# Shaping a nanobody against acylphosphatase

Acylphosphatase is a small enzyme that hydrolyzes acyl phosphates. The site considered here spans a helix and the neighboring strands, where acidic side chains lie among hydrophobic patches and exposed backbone.

Target sequence: MSDQRIHIFVTGKVQGVFFRQTLKTMAEKNNIFGWVKNLKDGRVEAVLEGNQEKISRMIEWSHGGPPNAQVEDVEIRNETFIGEFSKFDVLY

The binder is a 119-residue nanobody with this starting sequence: QVQLVESGGGLVQPGGSLRLSCAASGFSISSRYMYWVRQAPGKGPEWLSHMGRGSNSGKYTDSVKGRFTISRDNAKNTLYLQMNSLKPDDTAVYYCVAINVGGRVQLYWGQGTQVTVSS

Modelled complex:
Amino acid sequence: MSDQRIHIFVTGKVQGVFFRQTLKTMAEKNNIFGWVKNLKDGRVEAVLEGNQEKISRMIEWSHGGPPNAQVEDVEIRNETFIGEFSKFDVLY
Amino acid sequence: QVQLVESGGGLVQPGGSLRLSCAASGFSISSRYMYWVRQAPGKGPEWLSHMGRGSNSGKYTDSVKGRFTISRDNAKNTLYLQMNSLKPDDTAVYYCVAINVGGRVQLYWGQGTQVTVSS
Repeated sequence: MSDQRIHIFVTGKVQGVFFRQTLKTMAEKNNIFGWVKNLKDGRVEAVLEGNQEKISRMIEWSHGGPPNAQVEDVEIRNETFIGEFSKFDVLY
Repeated sequence: QVQLVESGGGLVQPGGSLRLSCAASGFSISSRYMYWVRQAPGKGPEWLSHMGRGSNSGKYTDSVKGRFTISRDNAKNTLYLQMNSLKPDDTAVYYCVAINVGGRVQLYWGQGTQVTVSS
């Protein structure tokens, strides 16, 4: 019950500002597994699995991002927890 | 002191409608990301709909698109969720969530309002 999976899309000035790398650091700190990547349309896409309280902290962080980011929107899609990830990866 | 108070929940038959309200105090809802989130018994939180900062358009998860409408009244500092064509699967506690973006990014949750859809 405490485990959650979300799929997020972050809009704004979010590429080229270390968003993906910082998201990975935050995910590792919070025992969140999954991945993050840049999309061709300028958004950042991520899948996060972990404890629902820690997922909430990741959602919170994503609205601000790293210092040079300017986040305009965070879209959250709910997914069924699978437990398929054992690390957090930056994808290209 | 930030406070969010949800109201408007209740018992309704399938196919019915409810309008939820979230009265905010201690901040202006127009300056925040605002979400509706629900949690059914034995399930994790489901993020349903949101409005971004300064936005007057809402976004929706697939399970509620076309049935639910998020809106806000800045003069009353109140967020709304109009729920139409309700189904038993919509039974849950519904929460209003604000995300403050400024010096520190913080989540604020309301206490929730129960919605029960049953014949």

All structures here are computer models, and the effects on binding are predicted from them rather than measured. Numbering is sequential along each chain and does not follow an antibody scheme. Each round makes one edit to the parent, the best design up to that point.

## CDR1, CDR3 and the target helix

Round 1 changes Gln106 to Lys in CDR3, and predicted binding is about the same. Either side chain only grazes target Glu60, so the new positive charge finds no salt bridge. Binder His50 gains a contact with target Glu75, but the parent stays.

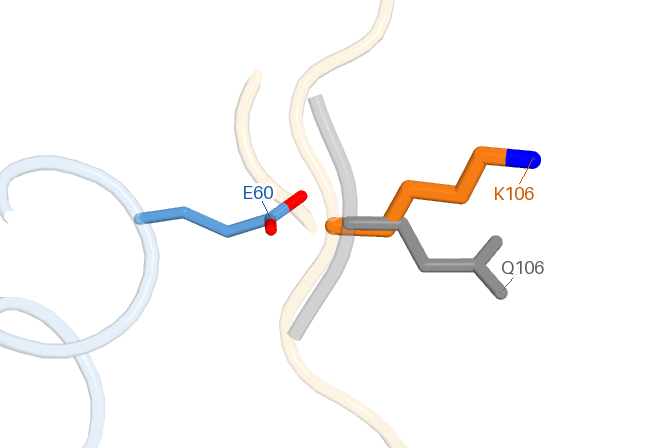
Gln106 to Lys beside target Glu60, with the old side chain in gray, the new one in orange and target residues in blue. In every panel, a dashed line is a polar contact in that particular model; a bond that most other predictions lack is treated as absent in the text.

In round 2, Ile99 to Asn in CDR3 is predicted to impair binding severely. Isoleucine rests against target His63, whereas the variant cannot be placed reliably on the target. A polar amide may be a poor substitute for that nonpolar surface, and Ile99 stays.

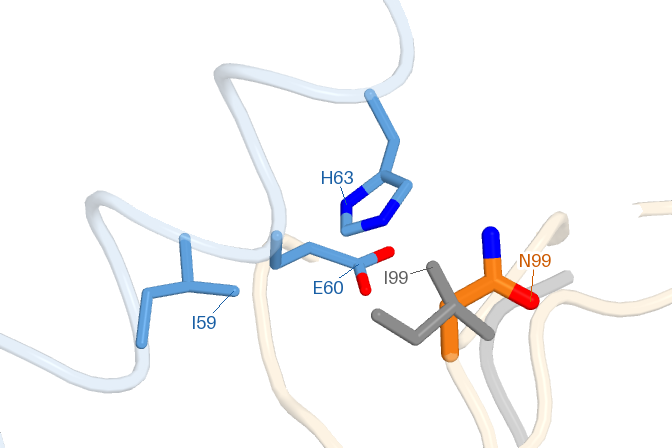
Ile99 to Asn, with target Ile59, Glu60 and His63.

Round 3, Tyr35 to Asp in CDR1, is computed to be highly unfavorable and is dropped. Tyrosine lies against target His63 and Ile76 and hydrogen-bonds to His63 and the Val74 backbone. The variant has no dependable binding geometry, possibly because a carboxylate is unwelcome on this acidic face.

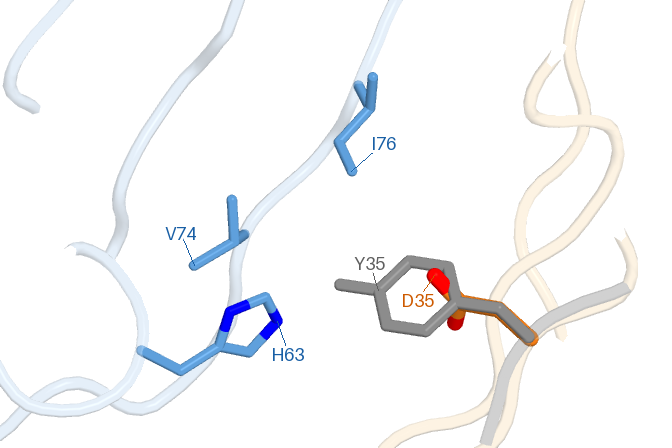
Tyr35 to Asp, laid onto the parent's pose, with target His63, Val74 and Ile76.

Round 4 takes Ser30 to Asn in CDR1, with little change in predicted binding. Neither residue touches the target consistently, and the parent is retained.

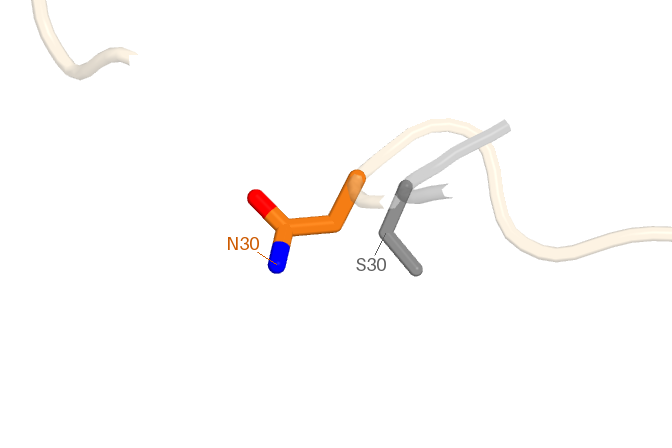
Ser30 to Asn, with no target residue near enough to draw.

With Tyr35 to Phe in round 5, predicted binding is much weaker. The ring still meets target His63, but the hydrogen bonds and the contact with target Ile76 disappear. A bulky ring without its hydroxyl may cover polar groups while offering them no partner. Tyr35 stays.

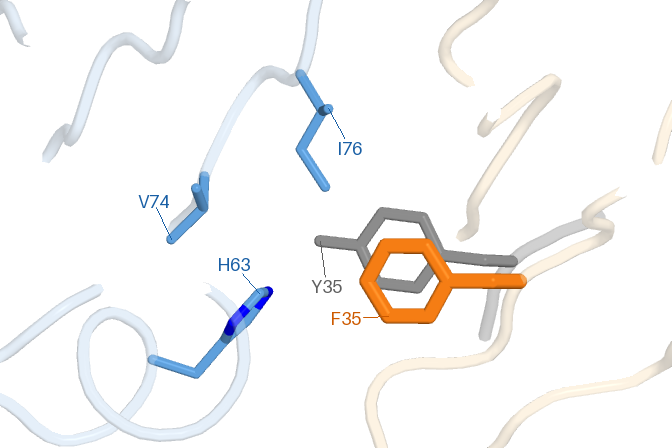
Tyr35 to Phe, with target His63, Val74 and Ile76.

Round 6, Ile99 to Leu, underperforms in silico and is discarded. Leucine keeps the contact with target His63 and also reaches Glu60, so lost contacts do not explain the result. Isoleucine's branching close to the backbone may fit better here.

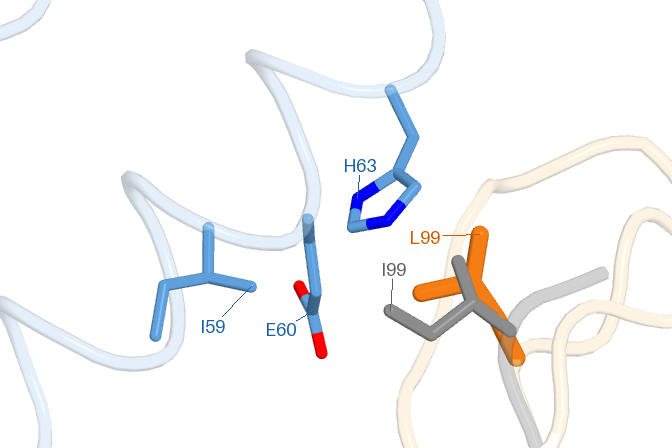
Ile99 to Leu, with target Ile59, Glu60 and His63.

## CDR1, CDR2 and the strand edge

Round 7 changes Arg53 to Glu in CDR2 and is predicted to impair binding. Arginine donates a hydrogen bond to the backbone of target Val71, while glutamate makes no lasting contact. Repulsion from target Glu72 and Asp73 may add to the cost, and Arg53 remains.

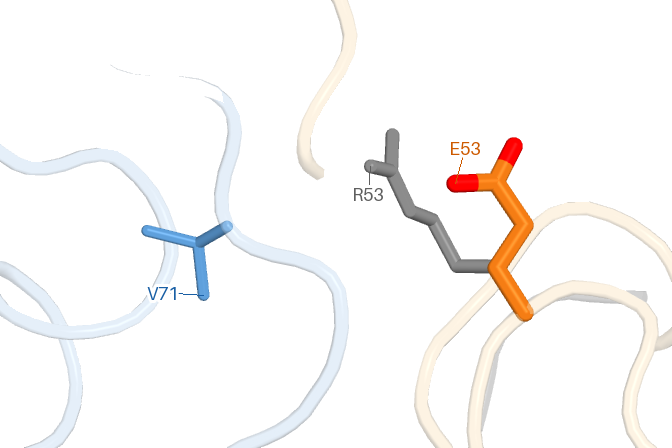
Arg53 to Glu, with target Val71.

In round 8, Tyr35 to Gly leaves predicted binding about level. Glycine makes none of tyrosine's contacts. Binder Tyr33 also loses its hold on target Val71 and Glu72, and binder Leu107 leaves target Ser56. The contacts do not explain why these losses are tolerated, but the result shows that tyrosine's bonds are not indispensable in the model. The parent stays.

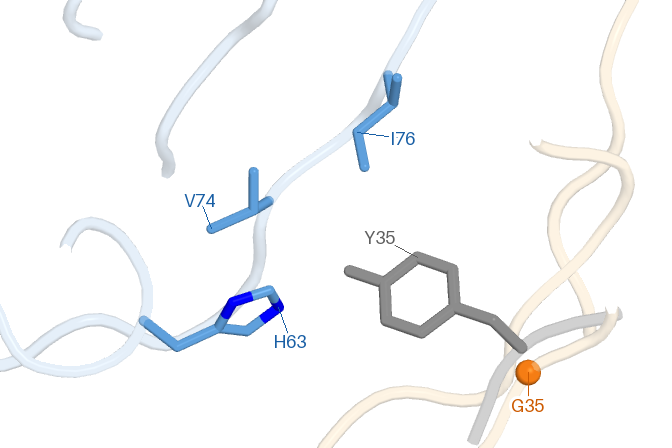
Tyr35 to Gly, with target His63, Val74 and Ile76.

Round 9 changes Tyr33 to Phe in CDR1 and is predicted to improve binding. The ring gives up its hydrogen bond to the backbone of target Val71, stays against His63 and Glu72, and now presses on Val71 and Asp73. Binder His50 also meets target Glu75. Removing the hydroxyl may let the ring settle more snugly, and this variant becomes the parent.

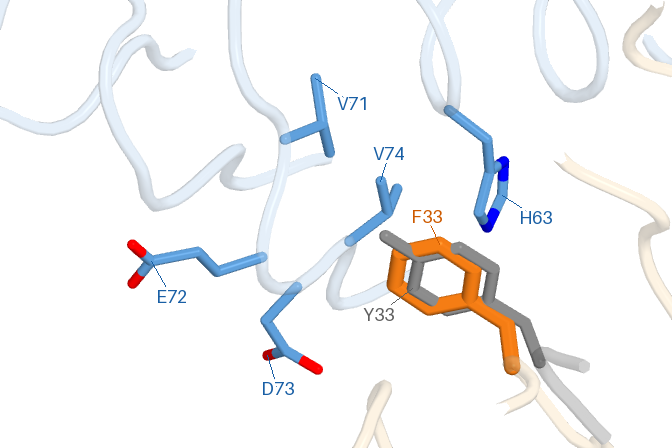
Tyr33 to Phe, with target His63 and Val71 through Val74.

Round 10, Gly52 to Ser in CDR2, is computed to be favorable. Glycine only brushes target Glu72 and Asp73, whereas serine sits against Asp73 and hydrogen-bonds to it and to the Glu72 backbone. The bond from binder Arg53 to target Val71 shows up again, while binder Phe33 leaves target Asp73. A side chain here plausibly fills a gap beside the strand. Ser52 is carried forward.

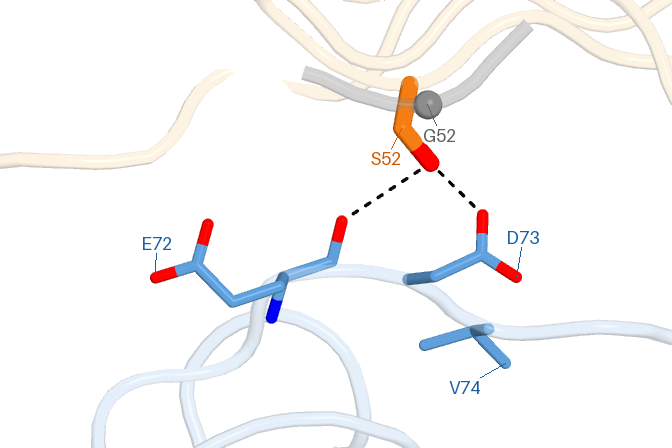
Gly52 to Ser, with target Glu72, Asp73 and Val74.

With His50 to Lys in CDR2, round 11 gives weaker predicted binding. Lysine replaces a hydrogen bond to target Asp73 with a salt bridge and keeps a bond to the Val74 backbone, but loses contact with Glu75. Binder Tyr35 and Ser52 lose their bonds to the target backbone, and binder Phe33 leaves target Val71. The charge pair apparently cannot repay this disturbance, so His50 stays.

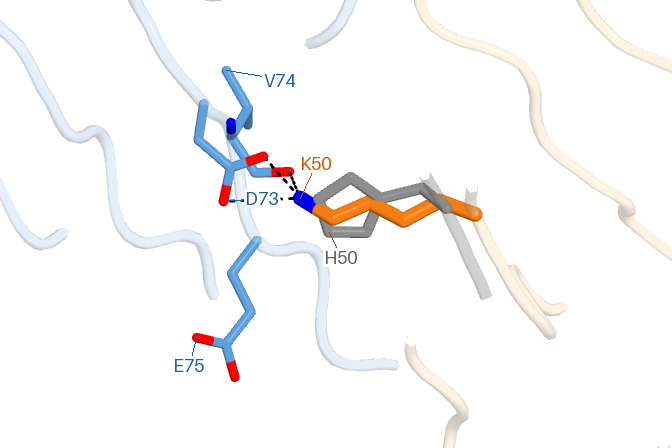
His50 to Lys, with target Asp73, Val74 and Glu75.

In round 12, Phe33 to Leu underperforms in silico. Leucine touches target Asp73 in place of His63, Val71 and Glu72. Binder His50 and Ser52 lose their bonds to the target backbone, and Ser52 no longer lies against target Asp73. New contacts from binder Thr61 to target Asn78 and binder Val105 to target His63 do not compensate. A flat ring seems to suit this surface better, and Phe33 is kept.

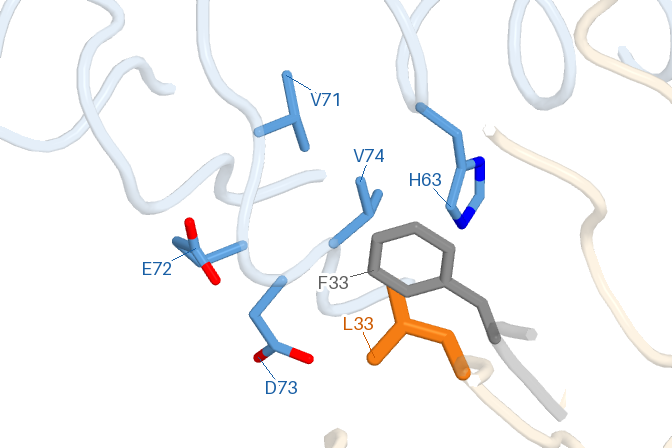
Phe33 to Leu, with target His63 and Val71 through Val74.

## CDR3 along the helix

Round 13, Leu107 to Met, outperforms the parent in silico. Both residues lie against target Glu60 and bond to it through their own backbone, but methionine contacts target Ile59 instead of Ser56. Its flexible, unbranched chain probably benefits from reaching a more hydrophobic partner. Met107 joins the parent.

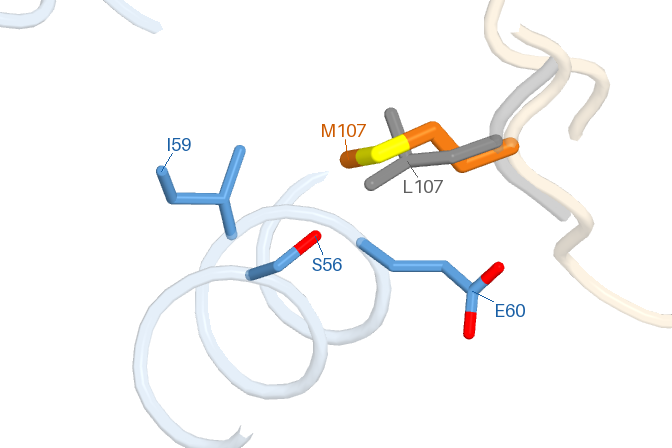
Leu107 to Met, with target Ser56, Ile59 and Glu60.

Round 14 takes Val101 to Gln and is computed to be roughly neutral. Packing against target His63 gives way to hydrogen bonds with the backbone of His63 and Val71. These may only offset the lost packing and the cost of stripping water from the amide. Val101 remains.

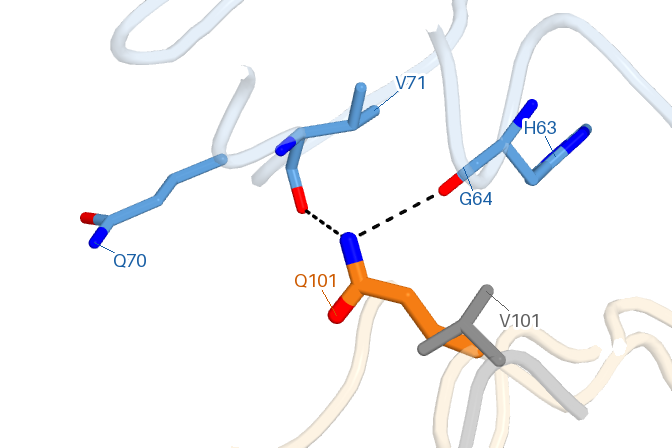
Val101 to Gln, with target His63, Gly64, Gln70 and Val71.

Predicted binding hardly moves with Gln106 to Asn in round 15. The shorter amide, like the longer one, only skims target Glu60, and the edit is not adopted.

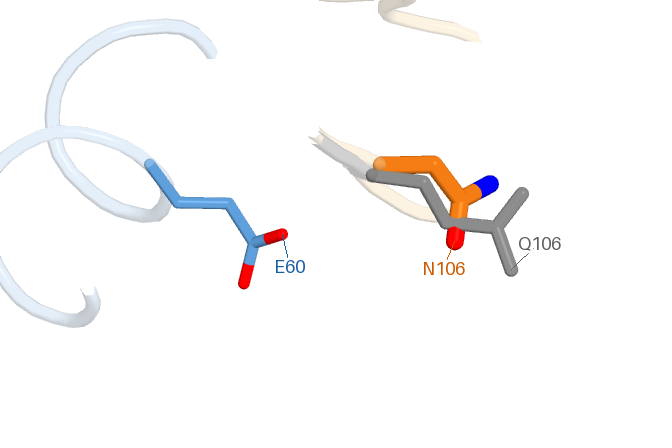
Gln106 to Asn, with target Glu60.

Round 16, Gln106 to Thr, roughly matches the parent in silico. Contact with target Glu60 stays marginal, suggesting that this side chain contributes little. Gln106 stays.

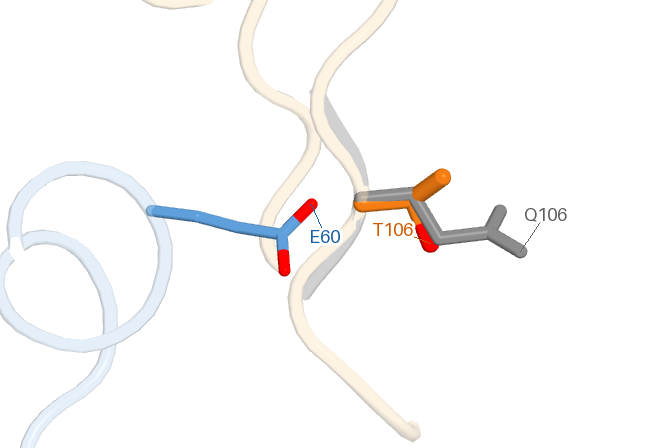
Gln106 to Thr, with target Glu60.

## Side chains facing the target strand

In round 17, Tyr35 to Thr is predicted to impair binding and is not kept. Threonine loses the contacts with target His63, Val74 and Ile76. Binder Phe33 leaves target Val71, although binder Thr61 gains a bond to target Asn78. Short reach alone cannot explain the outcome, since glycine is tolerated in an earlier parent.

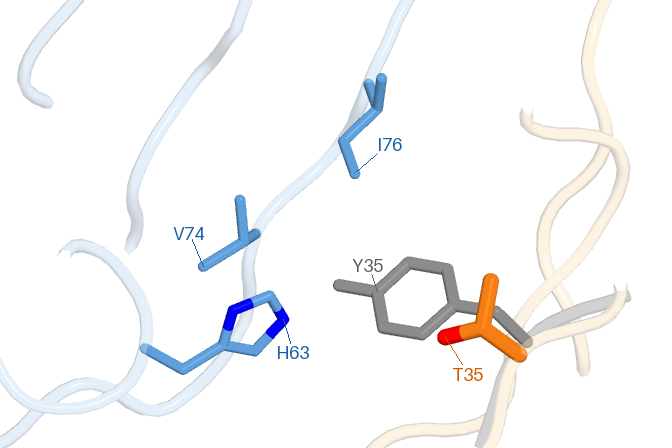
Tyr35 to Thr, with target His63, Val74 and Ile76.

Round 18 changes Ser52 to Lys, and predicted binding is essentially unchanged. Lysine lacks serine's hydrogen bonds and forms no salt bridge, but still rests against target Asp73. Occupying this space may therefore matter more than the particular bonds. Ser52 is retained.

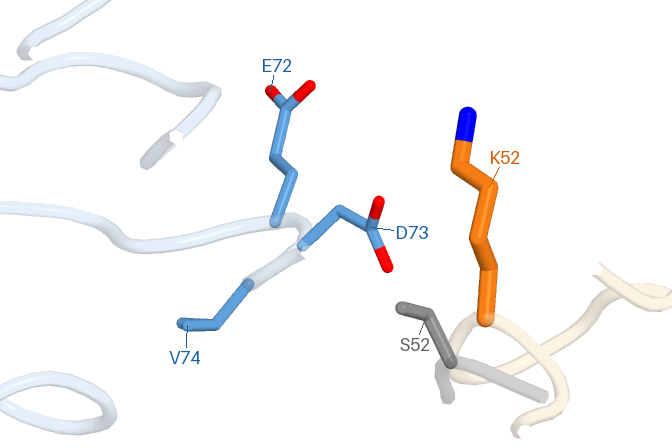
Ser52 to Lys, with target Glu72, Asp73 and Val74.

## The whole interface

The best design combines Tyr33 to Phe, Gly52 to Ser and Leu107 to Met. Its predicted binding is much stronger than that of the starting nanobody, and its interface is modelled with confidence.

Final sequence: QVQLVESGGGLVQPGGSLRLSCAASGFSISSRFMYWVRQAPGKGPEWLSHMSRGSNSGKYTDSVKGRFTISRDNAKNTLYLQMNSLKPDDTAVYYCVAINVGGRVQMYWGQGTQVTVSS

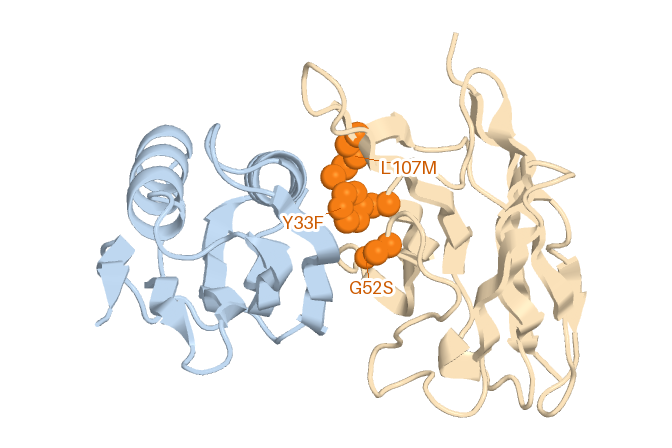
The final complex, with the target in pale blue, the binder in pale orange and side chains that differ from the start as orange spheres.

Along the target helix, the predictions favor nonpolar binder side chains of the right shape: Phe33 spanning target His63 and the adjacent strand, Ile99 against target His63, and Met107 reaching target Ile59. Along the strand, they favor a side chain at binder position 52 against target Asp73, together with the hydrogen-bonding binder residues His50 and Arg53. Tyrosine remains the choice at binder position 35, where only glycine among the tested alternatives keeps pace.

Binder Lys59 forms a salt bridge with target Asp73, and framework residues Pro45, Glu46 and Trp47 together cover target Gln4, Gln52, Ile59, Ile76 and Asn78, though no edit tests their importance.

The predictions argue against acidic residues at binder positions 35 and 53, phenylalanine or threonine at 35, leucine at 33, leucine or asparagine at 99, and lysine at 50. The edits tried at 30, 101 and 106 make little difference. Although the site is acidic, the models favor close fit over simply adding positive charge.